# Side-chain substitutions in a minibinder against RibT

The starting design is an 82-residue minibinder that rests its second and fourth helices against the target, protein RibT. Binding effects and structures are predicted by computation, and none is measured experimentally.

Target sequence: MLIQYKKDFEKTTMGLLSYLPDFKNLDNLKDEMRLNQAKNDFQLFLYRNDESNIIGVIGTQNDDHFIVIRYLSLAPGYRDEEHERKILSDLKDNYPNKKITALPEFTYLLKLDKNND

Starting design: RPRVFRLLKELDKDPSNLREKLVPILLALMPVKYDPKISEKEFNRIIDEMIVQVKKIMKNHPKNPRLVFQLVNLIDLIQFFQ

Here is the predicted structure of the unmutated complex.
């Protein structure tokens, strides 16, 4: 289940983002957190599992017709197609009138969507 | 000439802030794919030219492995849309 980012989740969110290579650098991570707060078209979502634990983060950039997945990070042990498909399904439910695309690094997520057409 | 080619030229000149520059390139490509005035043949021609330009950028920056990695993924994404 996707939930919108709130300030209360900042430490958890930064921990999950730090698994991504660009955000192993703390200055880059801090800059990304500032961008997510400053830009109206940037959205952060947290992924909560069936046990109500936050195990993932997804960042999007929203356009009039498109949602661009900027990044997805899952905690170790949850990095599988089942969780990725569920995140994509939940993201589509948040944006039923928009098409989902992704930064090139996350193109593999678009291929998972073929089975849900 | 689609806007996407201007954006690719700008990336070739300055590949810094790569993630921020890739989003506009994707957003310039997506309307071309879904434009009902553009035939499938015309779209595929644009895609083929994009791949040529992306490969040229990779050749121009051989010592930038992050750029090369992301551009390989961009080619894969572009081909996925064909």
């Amino acid at each position: 289940m996707l939930i919108q980012y709130k300030k209360d989740f900042e430490k958890t969110t930064m921990g999950l983002l730090s698994y991504l290579p660009d955000f192993k650098n703390l200055d880059n991570l801090k800059d990304e957190m500032r961008l997510n707060q400053a830009k109206n078209d940037f959205q952060l979502f947290l992924y909560r599992n069936d046990e109500s634990n936050i195990i993932g983060v997804i960042g999007t950039q929203n356009d009039d017709h498109f949602i661009v997945i900027r990044y997805l990070s899952l905690a170790p042990g949850y990095r599988d197609e089942e969780h990725e498909r569920k995140i994509l399904s939940d993201l589509k439910d948040n944006y039923p009138n928009k098409k989902i695309t992704a930064l090139p690094e996350f193109t593999y997520l678009l291929k998972l969507d073929k089975n849900n057409d | 000439r689609p806007r996407v080619f201007r954006l690719l030229k700008e990336l070739d000149k300055d590949p810094s802030n790569l993630r921020e520059k890739l989003v506009p390139i994707l957003l310039a490509l997506m309307p071309v794919k879904y434009d009902p005035k553009i035939s499938e043949k015309e779209f595929n021609r644009i895609i083929d030219e994009m791949i040529v330009q992306v490969k040229k950028i990779m050749k121009n920056h051989p010592k930038n492995p992050r750029l090369v990695f992301q551009l390989v993924n961009l080619i894969d994404l572009i081909q996925f849309f064909q």

Binder helix 2 lays mostly nonpolar side chains across target Phe66, Val68, Thr101, Leu103 and Pro104. Helix 4 follows the target from Pro104 to Lys114. Salt bridges join binder Arg19 and Arg66 to target Asp22, and binder Asp76 to target Lys111. Each round alters the working design, meaning the best binder so far, and is compared with it.

## Helix 2 and the surface around target Leu103

In round 1, p.Arg19Val is predicted to be damaging. Binder Arg19 pairs with target Asp22 and lies against Phe23 and Leu103, whereas the variant cannot be placed reliably on the target. Valine probably lacks the reach and charge this site needs.

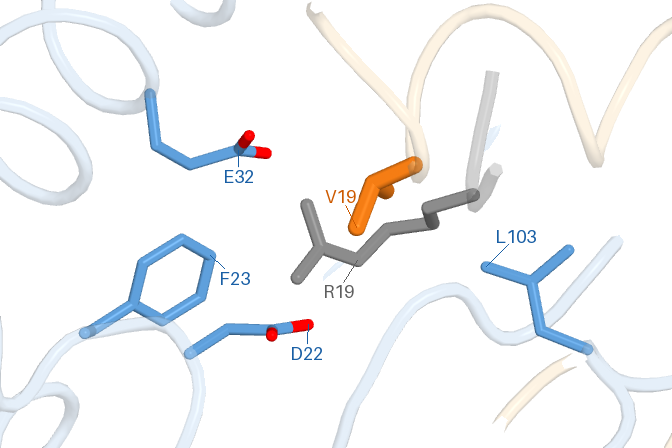
Substitution p.Arg19Val, with the old side chain in gray, the new in orange, and target Asp22, Phe23, Glu32 and Leu103 in blue. Throughout, dashed lines are the polar contacts of just the one model drawn; the description keeps to bonds found in a majority of the models.

Round 2 introduces p.Leu26Phe, and predicted binding is reduced. Binder Leu26 only grazes target Val68, Ala102 and Leu103. The variant has no dependable binding orientation, so crowding by the rigid ring is only a possible explanation.

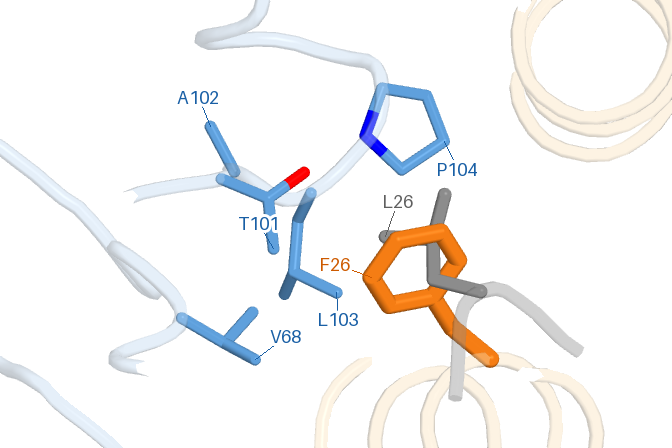
Substitution p.Leu26Phe beside target Val68 and Thr101 to Pro104.

Round 3 combines p.Leu27His with p.Asn73Trp, giving weaker predicted binding. Binder Leu27 originally meets target Asp63 and Val68, while Asn73 on helix 4 meets target Pro104. The variant's placement is uncertain, and the polar histidine, the bulky tryptophan or both could be responsible.

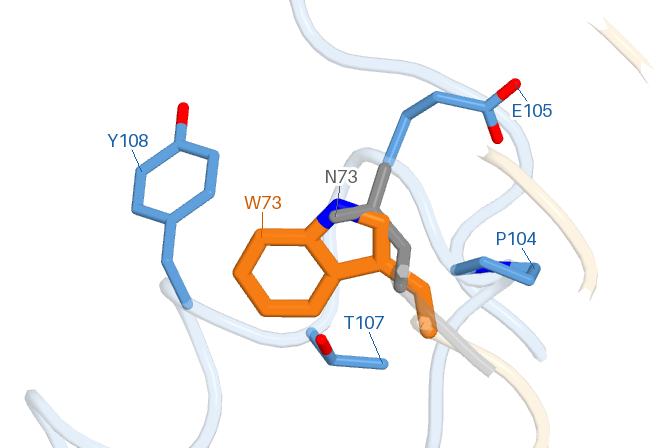
Substitution p.Asn73Trp with target Pro104, Glu105, Thr107 and Tyr108.

## The end of helix 4

In round 4, p.Pro31Lys and p.Phe80Tyr together greatly improve predicted binding. Binder Lys31 rests on target Phe66, which proline scarcely reached, and binder Val23 gains contact with target Val68. The new tyrosine keeps the ring contacts with target Leu110 and Lys111, loses Lys114, and hydrogen bonds to the Leu110 backbone. Removing proline may also steady helix 2, but neither substitution can be credited alone. Both enter the working design.

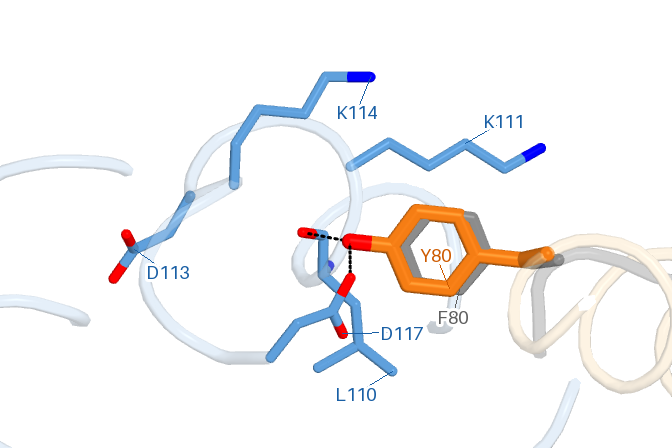
Substitution p.Phe80Tyr near target Leu110, Lys111 and Lys114.

Round 5 makes p.Phe81Tyr, which is predicted to be advantageous. Phenylalanine only brushes target Thr101, whereas tyrosine forms a hydrogen bond with it. The added hydroxyl plausibly gives a loosely engaged ring a specific polar partner. The substitution is carried forward.

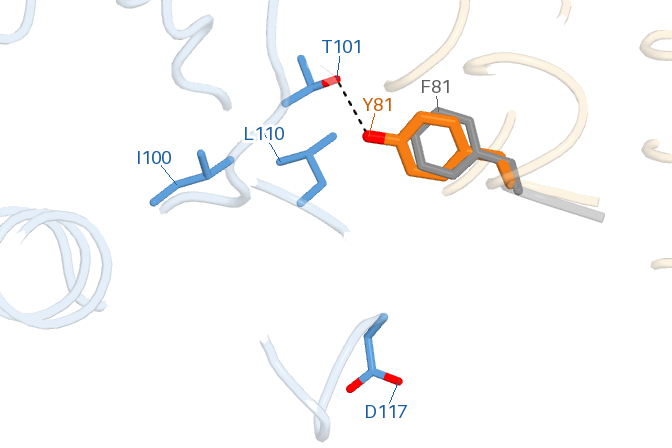
Substitution p.Phe81Tyr with target Ile100, Thr101, Leu110 and Asp117.

## The middle of helix 2 and the target strands

With p.Leu27Ala in round 6, predicted binding is much weaker. Binder Leu27 now covers target Phe66 and Val68, while alanine makes only glancing contact with Asp63 and Phe66. Binder Tyr34 also loses its contact with target Phe66. A lone methyl group is probably too small for this hydrophobic patch.

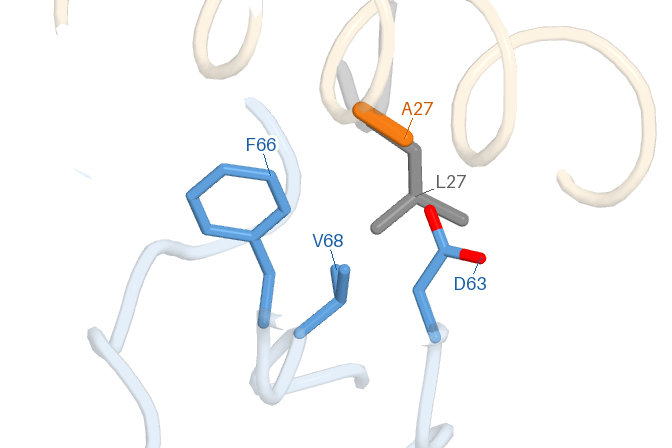
Substitution p.Leu27Ala facing target Asp63, Phe66 and Val68.

Round 7 tests p.Leu26Val, and predicted binding is greatly improved. Leucine sits against target Leu103, whereas valine settles on Thr101 and Pro104. Binder Glu20 gains a salt bridge with target Arg70 and binder Asn73 reaches target Glu105, although binder Val23 leaves target Val68. Taken with the phenylalanine result, this suggests that a compact side chain lets the helices seat better. Val26 joins the working design.

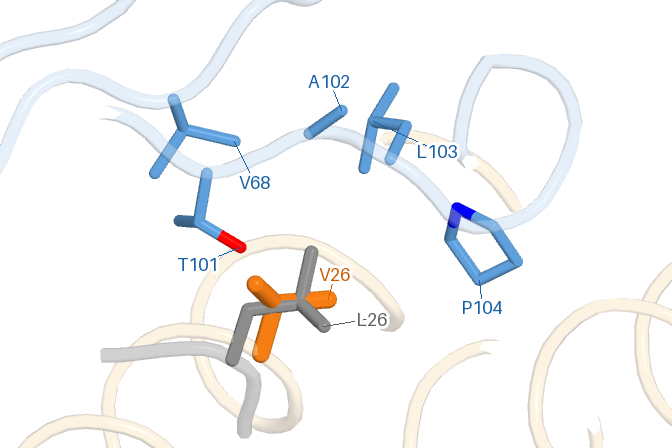
Substitution p.Leu26Val among target Val68, Thr101, Ala102, Leu103 and Pro104.

In round 8, p.Leu27Phe is predicted to be tolerated, with no clear gain. The ring retains target Phe66 and Val68 and extends to Gln61, Asn62 and Asp63. Binder Val26 meanwhile exchanges target Pro104 for Val68 and Leu103. Leucine apparently provides enough coverage already, and it is retained.

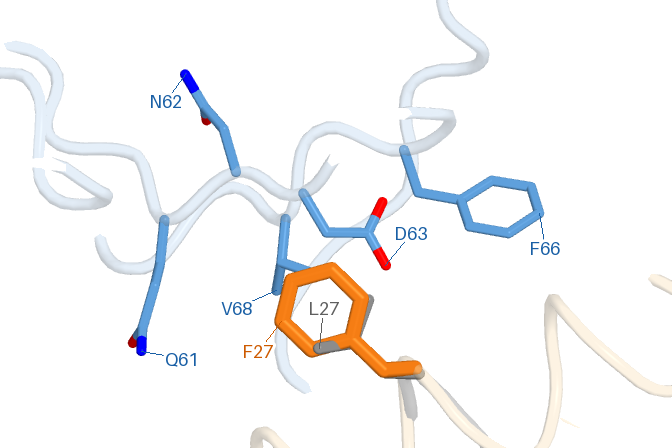
Substitution p.Leu27Phe with target Gln61, Asn62, Asp63, Phe66 and Val68.

## Around target Pro104

Round 9 pairs p.Leu22Ile with p.Gln70Arg, a combination expected to hurt binding. Isoleucine keeps leucine's contact with target Pro104, and arginine replaces a hydrogen bond to target Glu105 with salt bridges to Asp22 and Glu105. However, binder Arg19 draws away from target Arg70 and Leu103. That disturbance may outweigh the new charge pairs, though the effects of the substitutions cannot be separated.

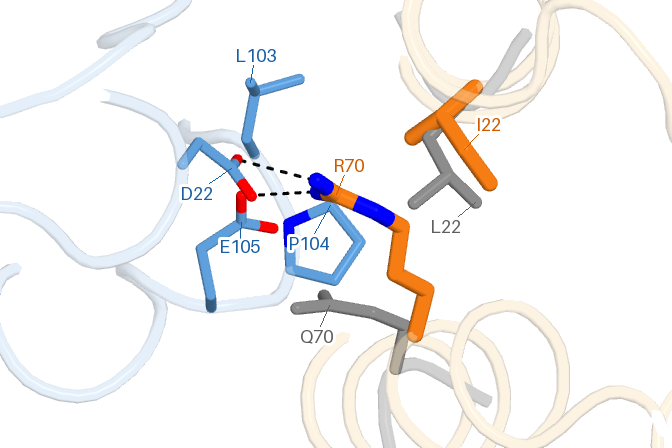
Substitutions p.Gln70Arg and p.Leu22Ile with target Asp22, Leu103, Pro104 and Glu105.

After p.Leu22Tyr in round 10, predicted binding is reduced. Either side chain contacts target Pro104, and binder Arg19 again loses contact with target Arg70. The larger, more polar ring may shift its neighbors, but the contacts offer no clear cause.

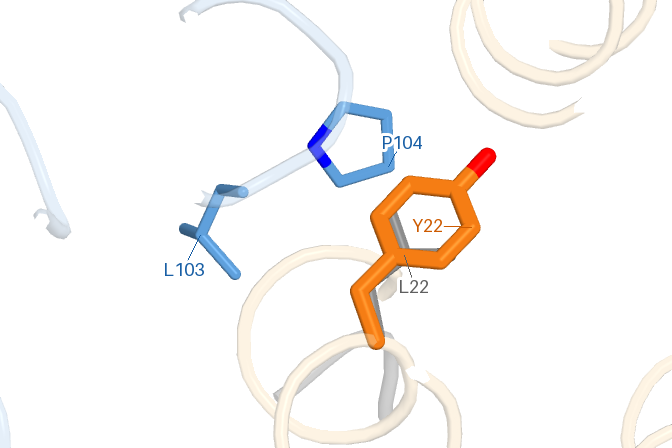
Substitution p.Leu22Tyr beside target Leu103 and Pro104.

## The rim and outer surface

Round 11 introduces p.Tyr34Asp and leaves predicted binding essentially unchanged. Aspartate preserves the contacts with target Phe66 and Lys99 and adds a salt bridge to the lysine. The cost of stripping water from the charges may cancel the benefit of pairing them. The working design keeps tyrosine.

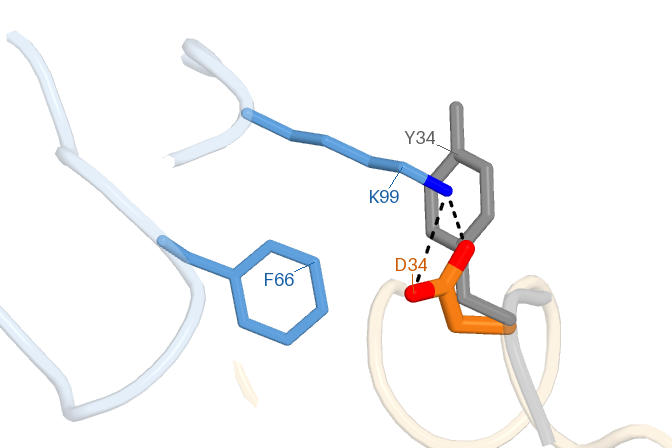
Substitution p.Tyr34Asp with target Phe66 and Lys99.

In round 12, p.Arg66Asn is expected to neither help nor hurt. The salt bridge to target Asp22 disappears, and asparagine finds no lasting partner. The bridge may be dispensable because binder Arg19 also engages that carboxylate. The substitution is not adopted.

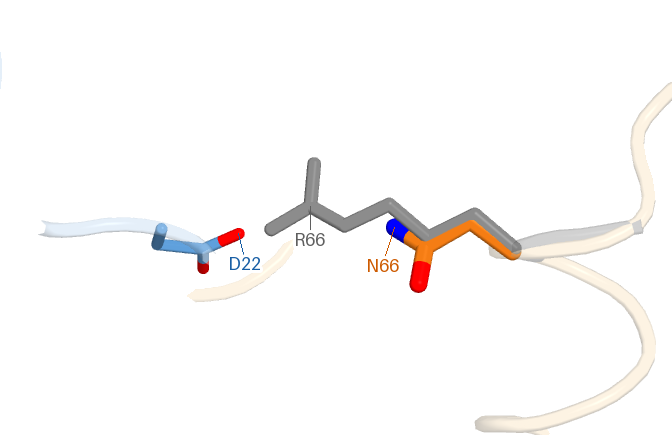
Substitution p.Arg66Asn near target Asp22.

Round 13 makes p.Gln53Met, which is predicted to be tolerated without benefit. This position lies on binder helix 3, where neither side chain consistently touches the target, probably explaining the indifference. Glutamine stays.

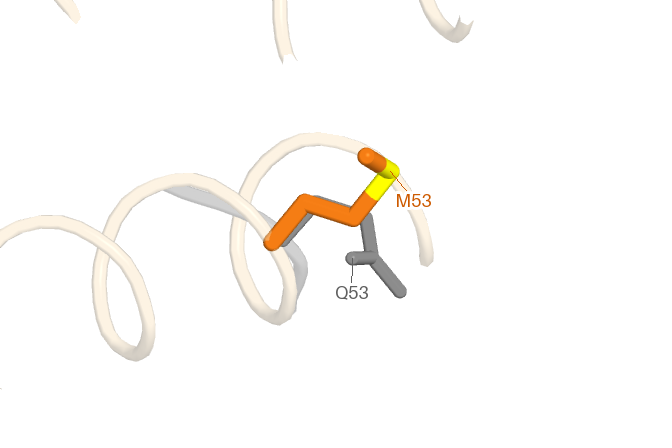
Substitution p.Gln53Met, with no target residue near enough to be drawn.

## Where both helices meet the target loop

With p.Leu77Phe in round 14, predicted binding is about the same. Leucine on helix 4 contacts target Thr107, while phenylalanine meets Pro104 instead. Among other shifts, binder Val26 trades target Thr101 for Val68. Packing seems to be redistributed without net gain, and leucine is kept.

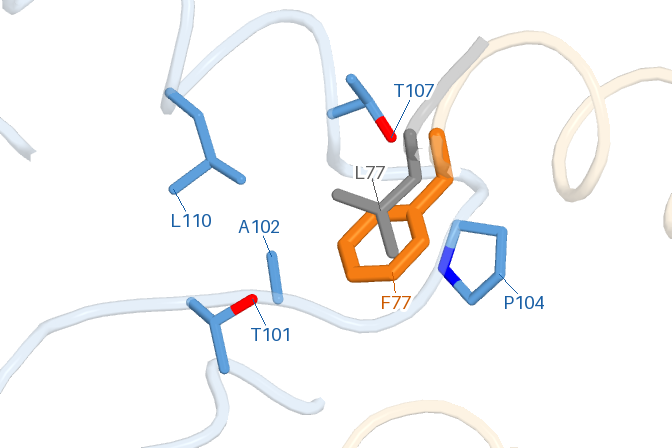
Substitution p.Leu77Phe among target Thr101, Pro104, Thr107 and Leu110.

Round 15 tests p.Val23His, which is predicted to be damaging. Histidine keeps valine's contacts with target Gln61 and Leu103 and also reaches Arg70. Binder Arg19, however, no longer lies against target Arg70 or Leu103, suggesting that the larger polar ring displaces a useful neighbor.

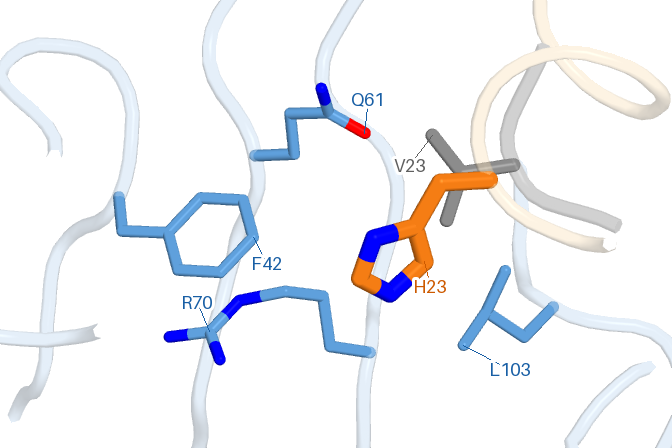
Substitution p.Val23His with target Phe42, Gln61, Arg70 and Leu103.

In round 16, p.Leu74Phe leaves predicted binding effectively unchanged. Both side chains rest on target Pro104, and binder Gln70 gains a hydrogen bond to the backbone of target Glu105. Either hydrophobic group appears adequate here, so leucine remains.

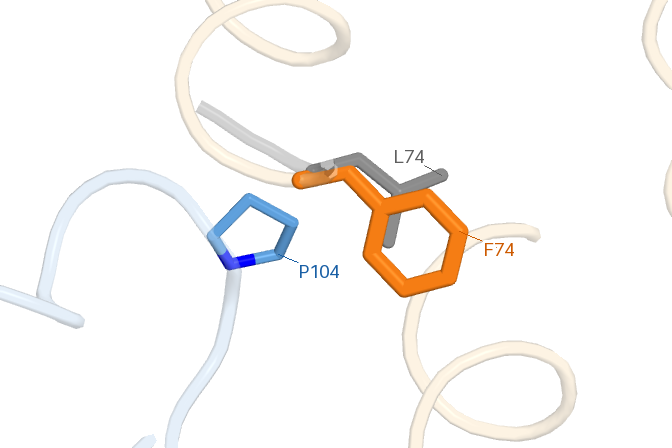
Substitution p.Leu74Phe against target Pro104.

## The charged patch around target Asp22

Round 17 reverses a charge with p.Arg19Glu, and predicted binding is weaker. In the working design, arginine bridges to target Asp22 and Glu32 and lies along Phe23, Arg70 and Leu103. Glutamate gives up these interactions and brings a negative charge close to target Asp22. The bridge from binder Glu20 to target Arg70 is also lost. As with valine, the result points to a preference for a long, positive side chain.

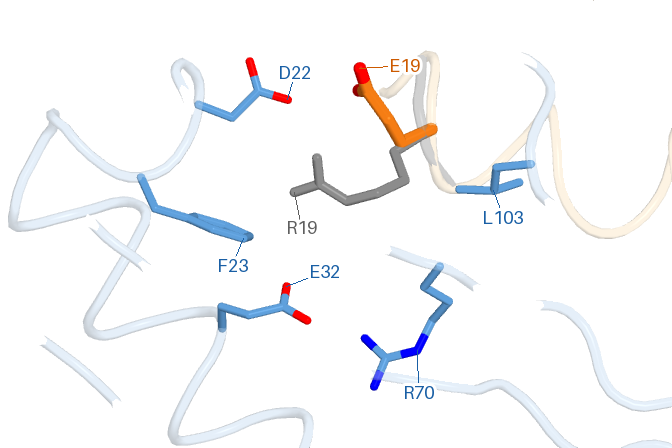
Substitution p.Arg19Glu with target Asp22, Phe23, Glu32, Arg70 and Leu103.

In round 18, p.Gln70Lys is predicted to be tolerated but brings no advantage. Lysine swaps the hydrogen bond to target Glu105 for salt bridges with Asp22 and Glu105, much as arginine does in round 9. A neutral polar contact seems to serve equally well, and glutamine is retained.

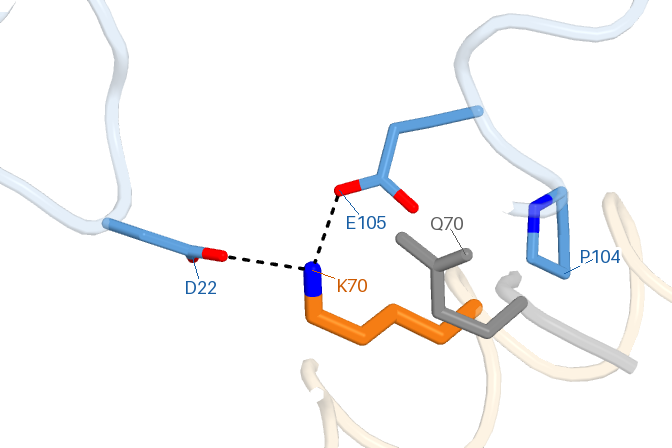
Substitution p.Gln70Lys near target Asp22, Pro104 and Glu105.

## The patches at target Phe66 and Leu110

Round 19 combines p.Leu27Val with p.Tyr80Phe, and predicted binding is roughly unchanged. Valine only skims target Asp63, Phe66 and Val68, loosening the packing that leucine provides. Phenylalanine stays on target Leu110 and Lys111 without the backbone hydrogen bond. The contacts do not explain why valine is tolerated where alanine is so costly, although the surrounding sequence differs between those rounds. The result also cautions against crediting the round 4 gain to the tyrosine hydroxyl. Neither substitution is kept.

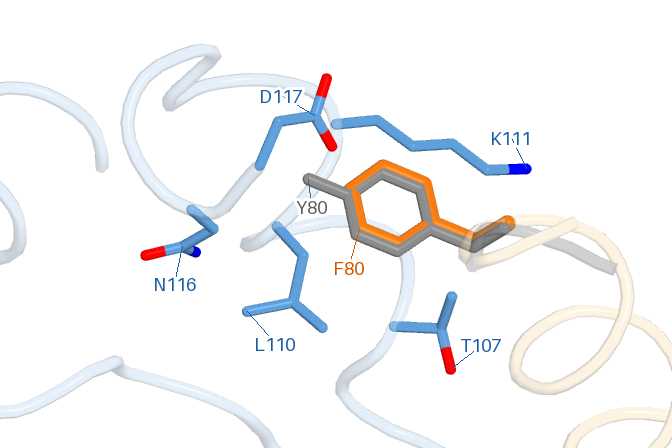
Substitution p.Tyr80Phe with target Thr107, Leu110, Lys111 and Asn116.

## The whole interface

The best design overall carries p.Leu26Val, p.Pro31Lys, p.Phe80Tyr and p.Phe81Tyr. Its predicted binding is far stronger than that of the starting design, and its interface is modelled with confidence.

Final design: RPRVFRLLKELDKDPSNLREKLVPIVLALMKVKYDPKISEKEFNRIIDEMIVQVKKIMKNHPKNPRLVFQLVNLIDLIQYYQ

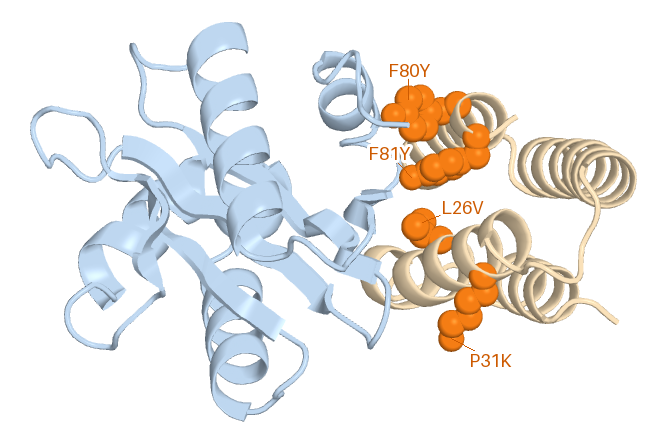
The final complex, with the target in pale blue, the binder in pale orange, and side chains that differ from the start as orange spheres.

On binder helix 2, the predictions favor arginine at position 19, facing target Asp22 and Glu32, followed by a closely fitted hydrophobic face. That face has leucine at 22, compact valines at 23 and 26 against target Thr101 to Pro104, and a nonpolar residue larger than alanine at 27, over target Phe66 and Val68. Binder Met30 extends this face but is not varied.

On helix 4, they favor tyrosine at 81 for its hydrogen bond to target Thr101, and accept leucine or phenylalanine at 74 and 77. Lysine at 31 and tyrosine at 80 are favored as a pair, although phenylalanine at 80 may suffice against target Leu110 and Lys111. Added salt bridges from binder positions 34 and 70 bring no predicted gain, and the one from 66 appears dispensable.

The predictions argue against valine or a negative charge at binder position 19, bulky rings at 22, 23 or 26, and trimming position 27 to alanine.